# Substitutions in a nanobody against a DUF86 domain-containing protein

The target is a DUF86 domain-containing protein from Myceligenerans sp. TRM 65318.

Target sequence: MTDIRQALTEKYGERTVTSLDDFLEHTGMAARLVAVGRDRFFADEFVMLAAEAVAIRLGESINRMDKNFLGDHGHLGLRPILSARHVIAHGYDIIDHEVLWDAYTNDLPPIASAVRRLLDVPEPESATAATLPTS

Starting nanobody, numbered sequentially along the chain: DVQLVESGGGVVQPGGSLRLSCVASGYDVGDAAHGWYRQAPGKEREKVAHIRFSGRTKYADSAKGRFTISRDESKNTVYLQMNSLRPEDTAAYYCRAASFFGFASYWGQGTLVTVSS

In silico complex, binder last:
Amino acid sequence: MTDIRQALTEKYGERTVTSLDDFLEHTGMAARLVAVGRDRFFADEFVMLAAEAVAIRLGESINRMDKNFLGDHGHLGLRPILSARHVIAHGYDIIDHEVLWDAYTNDLPPIASAVRRLLDVPEPESATAATLPTS
Amino acid sequence: DVQLVESGGGVVQPGGSLRLSCVASGYDVGDAAHGWYRQAPGKEREKVAHIRFSGRTKYADSAKGRFTISRDESKNTVYLQMNSLRPEDTAAYYCRAASFFGFASYWGQGTLVTVSS
């Protein structure tokens, strides 16, 4: 844990490592937002506004990362998220909420897992995937 | 500017094959999700296939087993291979790209596929 963070800091700067942490924090928020279920995600305007805000922050965290880090680590899949940010920063059309839902449920989780693996951070616990203690 | 240009449509007999192409410009196809949609006369537009930026694919029941969506990042192109074509596949076919979170999407102008004897 400490060794990889130190190496990334030395090579790419502390801002990149802090931005990776911020990214993971917001992927956690995205997971909680979809955990309310599809019906509420589409029906509750506050849930949807929060989902949109989290998407903006995900893009912003990637934008703060060192360019050489992003180039060296294309395998993480961060670039499509950064590309989406450019549209947000200059205004956007009506958001396609089906795409947002699919991104949070299908596309973002593997990216978050790849970032956790890079940082040697454990996966968040899942009730359905958790092995209960043998206690 | 983002542009999607479809080609490869035409007239084909039942049982035949066609490959549709969707050439993208203004972005890298690996940075977006893509879908093929179709609209037959008098019907609503329906999704037939999509490919995520990760490469993962999904198909409508009417297309599964007969259609294959793919992409070639070196040519910045998305394809729809259509096999075992049926008269009910007759439609205008449209390519769509969507940014990661859906804040932007783009459509091509379509290519016509006619399946008739």
């Amino acid at each position: 844990m400490t060794d990889i963070r130190q190496a990334l800091t030395e090579k790419y700067g502390e801002r990149t490592v802090t931005s990776l942490d911020d990214f993971l924090e917001h992927t956690g928020m995205a997971a909680r937002l979809v955990a309310v279920g599809r019906d509420r995600f589409f029906a509750d305007e506050f849930v949807m506004l929060a989902a949109e805000a989290v998407a903006i922050r995900l893009g912003e965290s990637i934008n703060r990362m060192d360019k050489n880090f992003l180039g060296d680590h294309g395998h993480l899949g961060l670039r499509p998220i950064l590309s989406a940010r450019h549209v947000i920063a200059h205004g956007y059309d009506i958001i396609d909420h089906e795409v947002l839902w699919d991104a949070y449920t299908n596309d973002l989780p593997p990216i978050a897992s790849a970032v956790r693996r890079l940082l040697d951070v454990p996966e968040p616990e899942s009730a359905t995937a958790a092995t209960l203690p043998t206690s | 500017d983002v542009q999607l240009v479809e080609s490869g449509g035409g007239v084909v007999q039942p049982g035949g094959s066609l490959r549709l192409s969707c050439v993208a410009s203004g972005y890298d196809v690996g940075d977006a999700a893509h879908g093929w949609y179709r609209q037959a006369p008098g019907k609503e537009r329906e999704k037939v296939a999509h490919i995520r930026f990760s490469g993962r694919t999904k198909y409508a029941d009417s297309a599964k087993g007969r259609f294959t969506i793919s992409r070639d990042e070196s040519k910045n192109t998305v394809y729809l291979q259509m096999n075992s074509l049926r008269p009910e596949d007759t439609a205008a076919y449209y390519c769509r790209a969507a940014s990661f979170f859906g804040f932007a999407s783009y459509w091509g102008q379509g290519t016509l596929v006619t399946v008739s004897s």

All structures and binding changes described here are predictions, not measurements.

## Design 1: F100L

F100L sends computed binding sharply down. In the starting binder, F100 of CDR3 lies against target P80, I81, A103, D107, L108 and I111. With leucine, the complex cannot be modelled reliably, suggesting that this largely hydrophobic patch favors the broader phenyl ring.

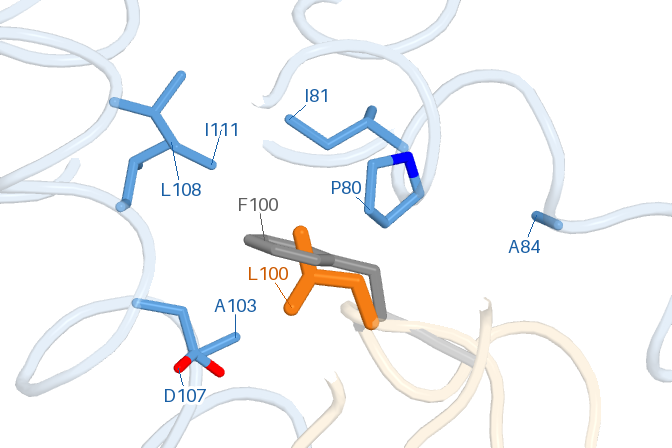
F100L, with the old side chain in gray, the new in orange and target residues, including P80, I81 and L108, in blue. Only one of the repeated predictions is pictured each time, with dashes for its possible hydrogen bonds; some don't hold up in repeat predictions, and the text doesn't count them.

## Design 2: A98L/F100H

A98L/F100H underperforms the starting design in silico. Binder A98 rests against target V99, whereas leucine only grazes D96 and V99. The more polar H100 keeps target P80 and I81 but loses the rest of the patch. Target D96 also exchanges its salt bridge with binder R96 for bonds to Y37 and K47. Either substitution could be responsible.

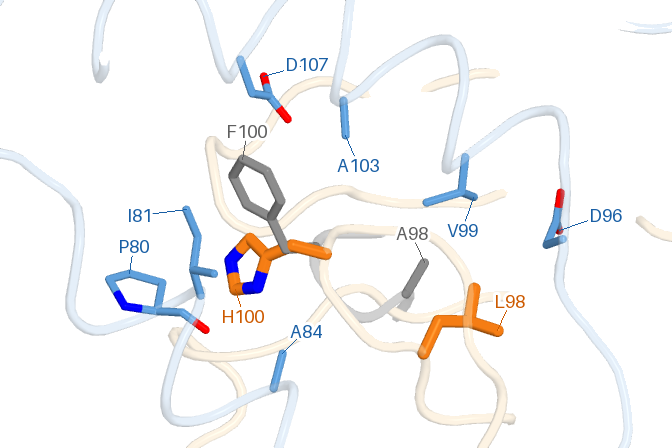
A98L/F100H, shown with target P80, I81, D96 and V99.

## Design 3: F103I

F103I is predicted to be very harmful to the starting design. The binder's CDR3 ring spans target A55, I56, I88 and I95, while isoleucine reaches only A84. Binder A98 also loses target V99. In this setting, the shorter side chain appears to leave hydrophobic surface uncovered.

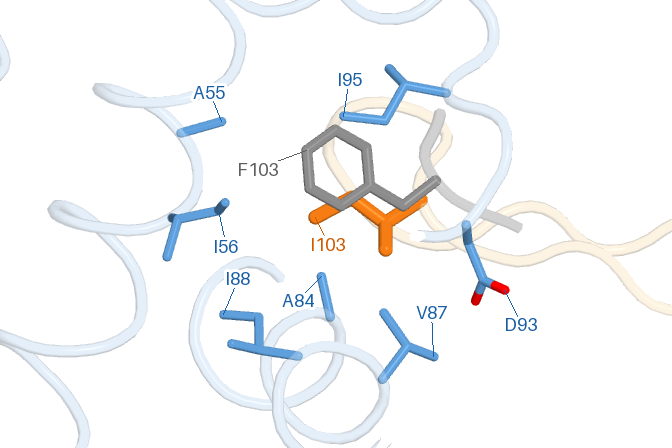
F103I among target A55, I56, A84, I88 and I95.

## Design 4: F53P/F100L

Computed binding goes down with F53P/F100L. In CDR2, proline retains target P80 but gives up D107 and I111. Binder L100 meets target P80, I81 and D107, adding a backbone hydrogen bond to P80, but misses A103, L108 and I111. The nanobody shifts and its R96 salt bridge breaks. Reduced packing at both positions is a plausible cause.

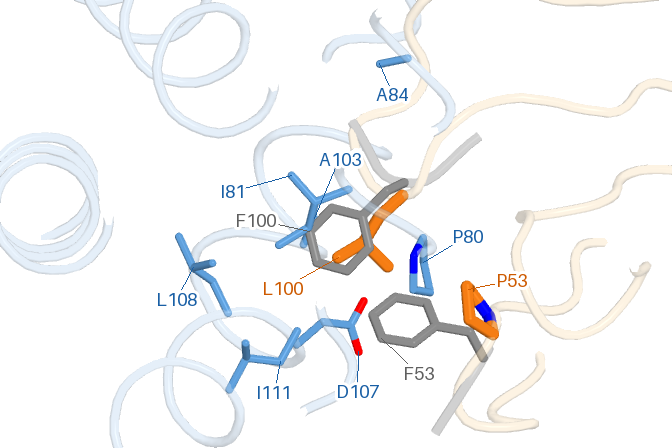
F53P/F100L near target P80, I81, D107 and I111.

## Design 5: G30L/F101V/F103R

G30L/F101V/F103R underperforms in silico by a wide margin. Binder G30 in CDR1 only brushes target P80, but F101 in CDR3 nestles among target A55, L58, I81, L100, A103 and Y104. Shrinking it while putting a charge at binder position 103 probably disrupts the hydrophobic core. No dependable binding geometry emerges, and the individual effects cannot be separated.

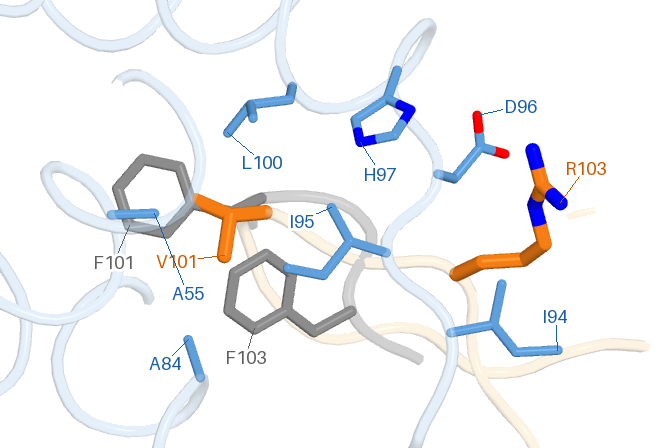
F101V and F103R with target A55, I95, D96 and L100.

## Design 6: A104S

A104S is predicted to be harmless, with no real gain. This CDR3 alanine skims target V87, and serine leans against A89 instead, apparently an even exchange. The starting design remains the running best.

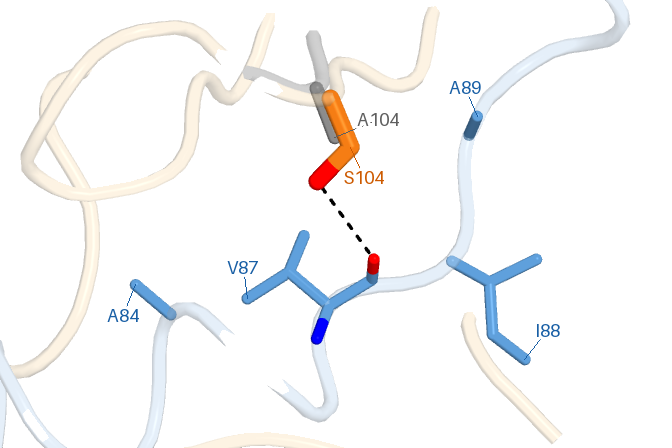
A104S beside target V87, I88 and A89.

## Design 7: H34N/K58D

With H34N/K58D, computed binding goes up, and the pair is carried forward. Neither binder position, in CDR1 and CDR2 respectively, holds a persistent target contact before or after. Elsewhere, binder F101 gains target L108 and binder F103 gains target A84. Direct contacts do not explain the improvement, which may arise indirectly.

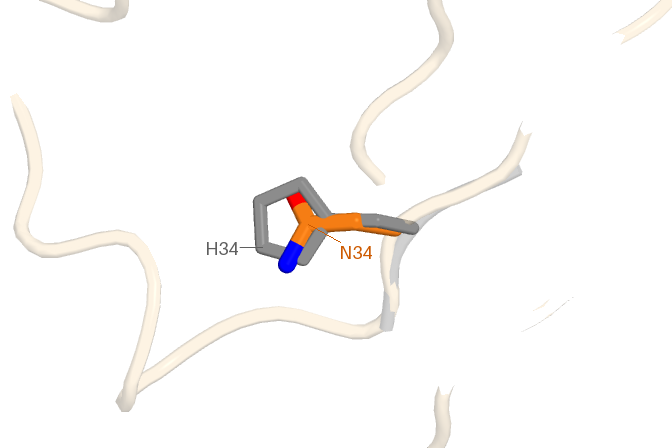
H34N, with no target residue near enough to draw.

## Design 8: F103I

On the H34N/K58D background, F103I is predicted to be harmful. Phenylalanine covers target A55, I56, A84, I88, Y92 and I95, whereas isoleucine makes only glancing contact with D93 and I95. Binder Y106 picks up target I88, seemingly too little to compensate.

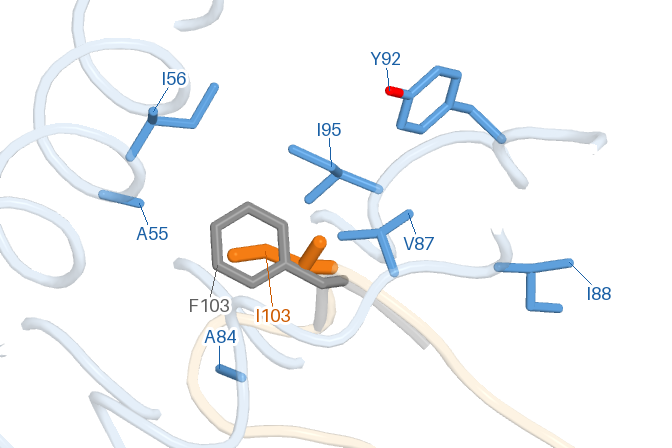
F103I with target A55, I56, I88, Y92 and I95.

## Design 9: F53H/F103I

F53H/F103I drives computed binding far down. Histidine preserves the contacts of binder F53 with target P80 and D107, but I103 holds only target I88. Binder R56 gains a salt bridge to target D107, while binder R52 leaves target N106. Lost packing at position 103 is the likelier cause, as in design 8.

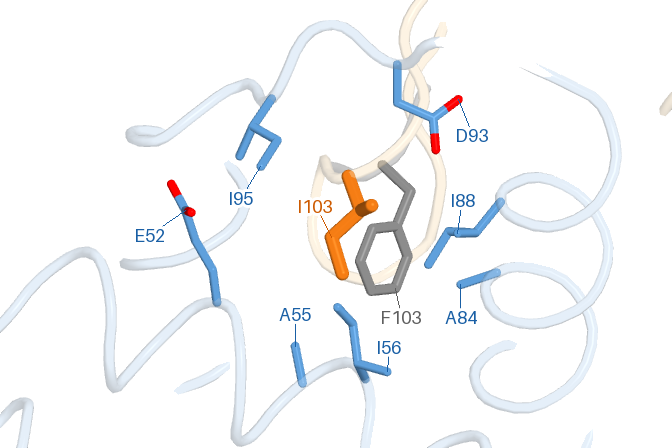
F103I near target E52, A55, I56 and I88.

## Design 10: S99R

S99R underperforms the running best in silico. The small CDR3 serine sits against target A84, while arginine hydrogen-bonds to S83 and touches V87. Meanwhile, binder F101 loses target L108, and binder F103 loses target I56 and Y92. The long side chain may win its contacts at its neighbors' expense.

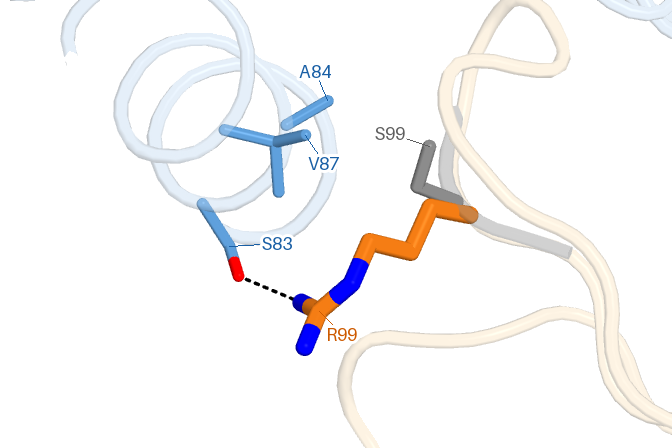
S99R beside target S83, A84 and V87.

## Design 11: F53H/A104S

F53H/A104S leaves computed binding about level and is not retained. Binder H53 keeps target P80 and D107, and binder S104 just reaches target G91. Binder R56 takes over target N106 from R52 and pairs with target D102, but the packing gained in design 7 disappears. These gains and losses may cancel.

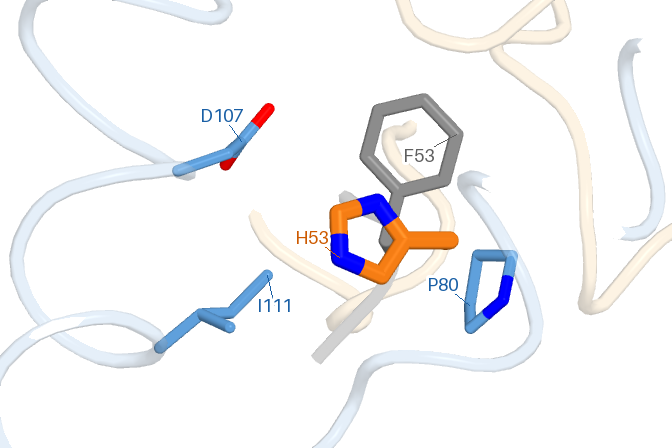
F53H with target P80, D107 and I111.

## Design 12: A33V

A33V alone is predicted to be harmful. The CDR1 alanine has no lasting target contact, and valine scarcely reaches target V99. Binder R52 and R56 rearrange, while F101 and F103 lose target L108 and A84, respectively. The added bulk may unsettle this pose without providing much packing of its own.

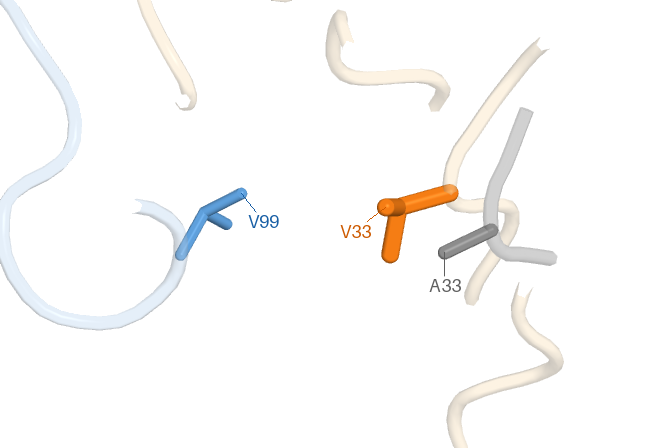
A33V near target V99.

## Design 13: A33V/F53Y/F103I

A33V/F53Y/F103I outperforms the running best in silico and replaces it. The nanobody shifts, and its V33 now sits against target V99. Binder Y53 keeps target P80 but not D107, and I103 retains only target I95. Framework Y37 gains a hydrogen bond to target D96, and framework K47 a salt bridge to target E98, while binder D31 releases target S83.

A33V and F103I each lower computed binding alone on the same background. Their success alongside F53Y suggests that the shifted pose changes which side chains fit, although no single substitution can be credited.

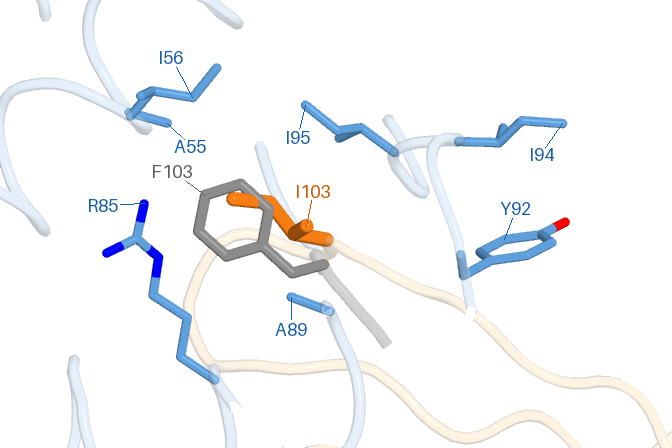
F103I with target A55, I56, Y92 and I95.

## Design 14: D58K

The reversion D58K takes computed binding steeply down. Binder D58 lies against target D102 despite their like charges. Lysine forms a salt bridge with target E98, while binder K47 abandons E98 for target D96. Competition between the lysines may explain why an apparently better charge match fails. D58 stays.

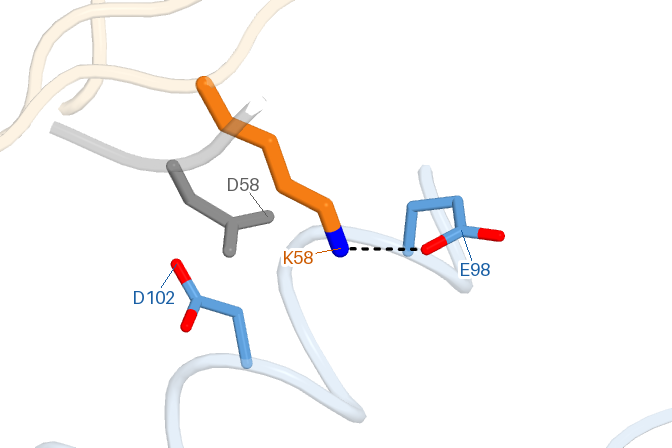
D58K with target E98 and D102.

## Design 15: Y53H

Y53H is predicted to be helpful and joins the running best. Both rings contact target P80, so local packing does not explain the gain. A backbone hydrogen bond appears between binder S105 and target I94, hinting that the smaller ring lets CDR3 settle better in this pose.

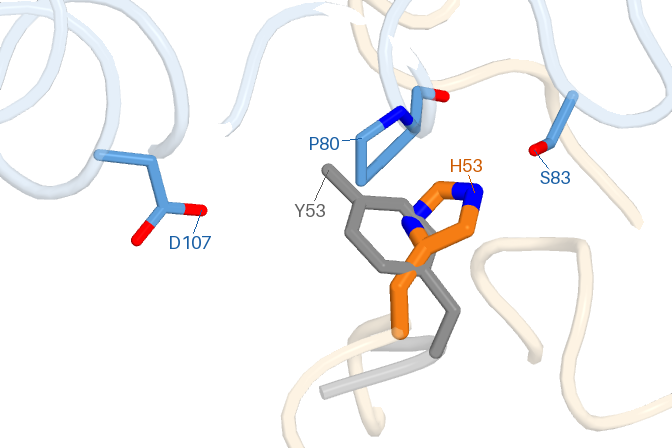
Y53H near target P80, S83 and D107.

## Design 16: N34H

Computed binding is essentially unchanged by N34H, and the binder keeps N34. Neither side chain engages the target consistently. Together with design 14, this points to K58D as the useful half of design 7, although the background has since changed.

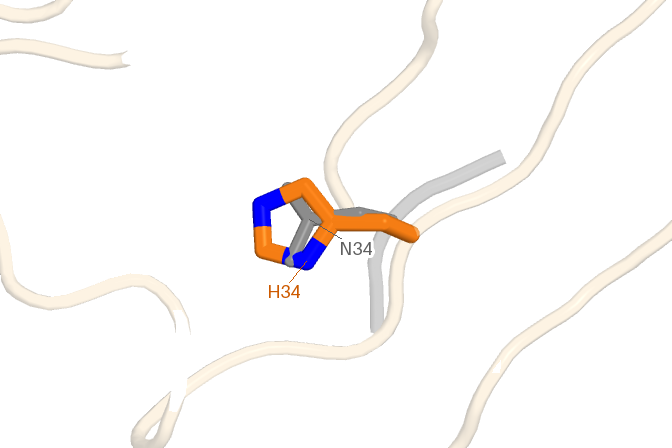
N34H, with no target residue within drawing range.

## Design 17: R52F/R96K/A104Y

R52F/R96K/A104Y underperforms in silico. Binder R52 forms salt bridges with target D102 and D107, whereas phenylalanine merely lies against V99 and D102. Binder K96 preserves the bridge to target D96 but loses arginine's hydrogen bond to the I95 backbone. Binder Y104 adds target R85 but forfeits a backbone hydrogen bond with I94. Any of these polar losses could contribute.

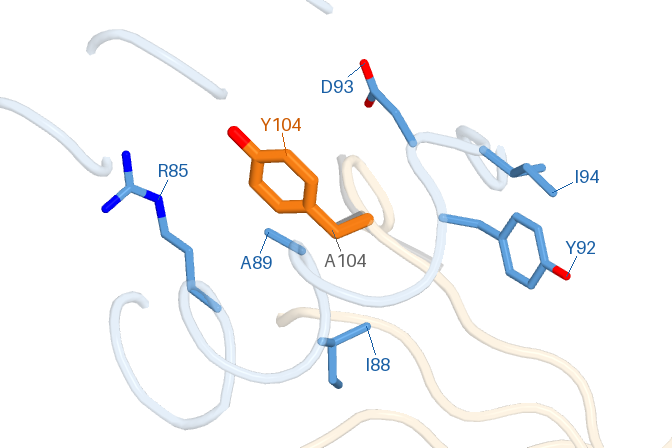
A104Y among target R85, I88, A89 and I94.

## Design 18: R96Y/I103F

R96Y/I103F is predicted to be harmful. Tyrosine hydrogen-bonds to target D96 but lacks arginine's salt bridge and its bond to the target I95 backbone. Binder F103 adds target Y92 and I95 to the E52, A55 and I56 that isoleucine now contacts. However, the nanobody moves, and framework V2 and Y37 lose their hold. These losses may outweigh the ring's extra packing.

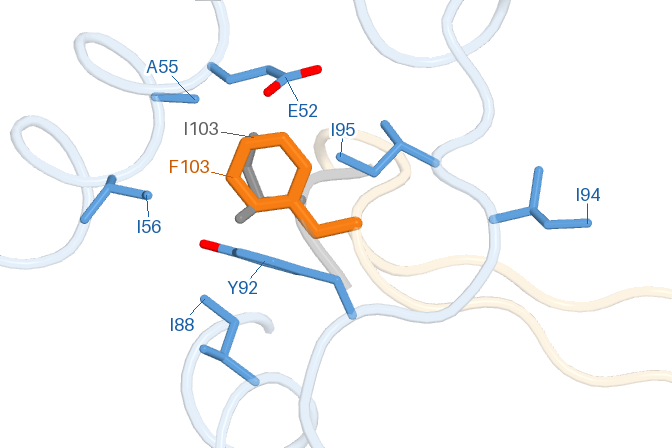
I103F with target E52, A55, I56, Y92 and I95.

## Final design: A33V/H34N/F53H/K58D/F103I

Design 15 is the overall best. It far outperforms the starting nanobody in silico, and its interface is modelled with confidence.

Final sequence: DVQLVESGGGVVQPGGSLRLSCVASGYDVGDAVNGWYRQAPGKEREKVAHIRHSGRTDYADSAKGRFTISRDESKNTVYLQMNSLRPEDTAAYYCRAASFFGIASYWGQGTLVTVSS

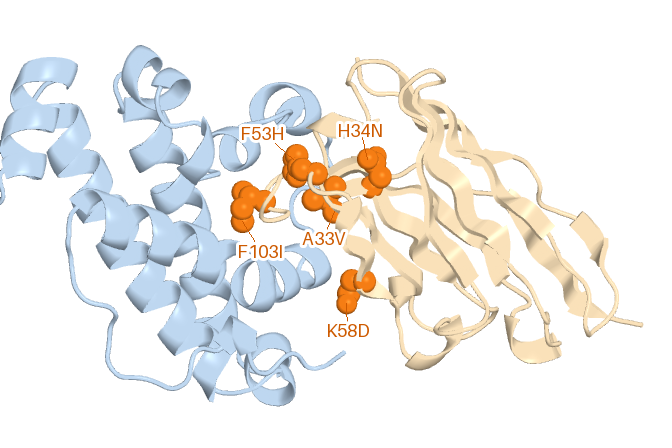
The whole final complex, with the target in pale blue, the binder in pale orange and side chains that differ from the start as orange spheres.

## What the target wants from a binder

The predictions favor a hydrophobic CDR3 core, with binder F100 against target P80, I81 and I111, and binder F101 among target A55, L58, Y104 and L108. Binder position 103 also suits a hydrophobic residue, but its shape depends on context: phenylalanine is preferred initially, and isoleucine succeeds only after arriving with A33V/F53Y. In the resulting pose, binder V33 covers target V99, and histidine is favored over tyrosine at binder position 53.

Around this core, the favored binder meets acidic target residues with positive charge, pairing its R96 with D96, its K47 with E98, and its R52 and R56 with D102 and D107. Binder G102, A104 and S105 add backbone hydrogen bonds along the target's D93 to D96 loop, supported by framework Y37 and W107.

The predictions argue against replacing binder F100 or F101, or R52 or R96, although all but F100 are changed only in combinations. They also disfavor indiscriminate positive charge: serine is preferred to arginine at binder position 99, and aspartate to lysine at position 58, even beside an acidic surface.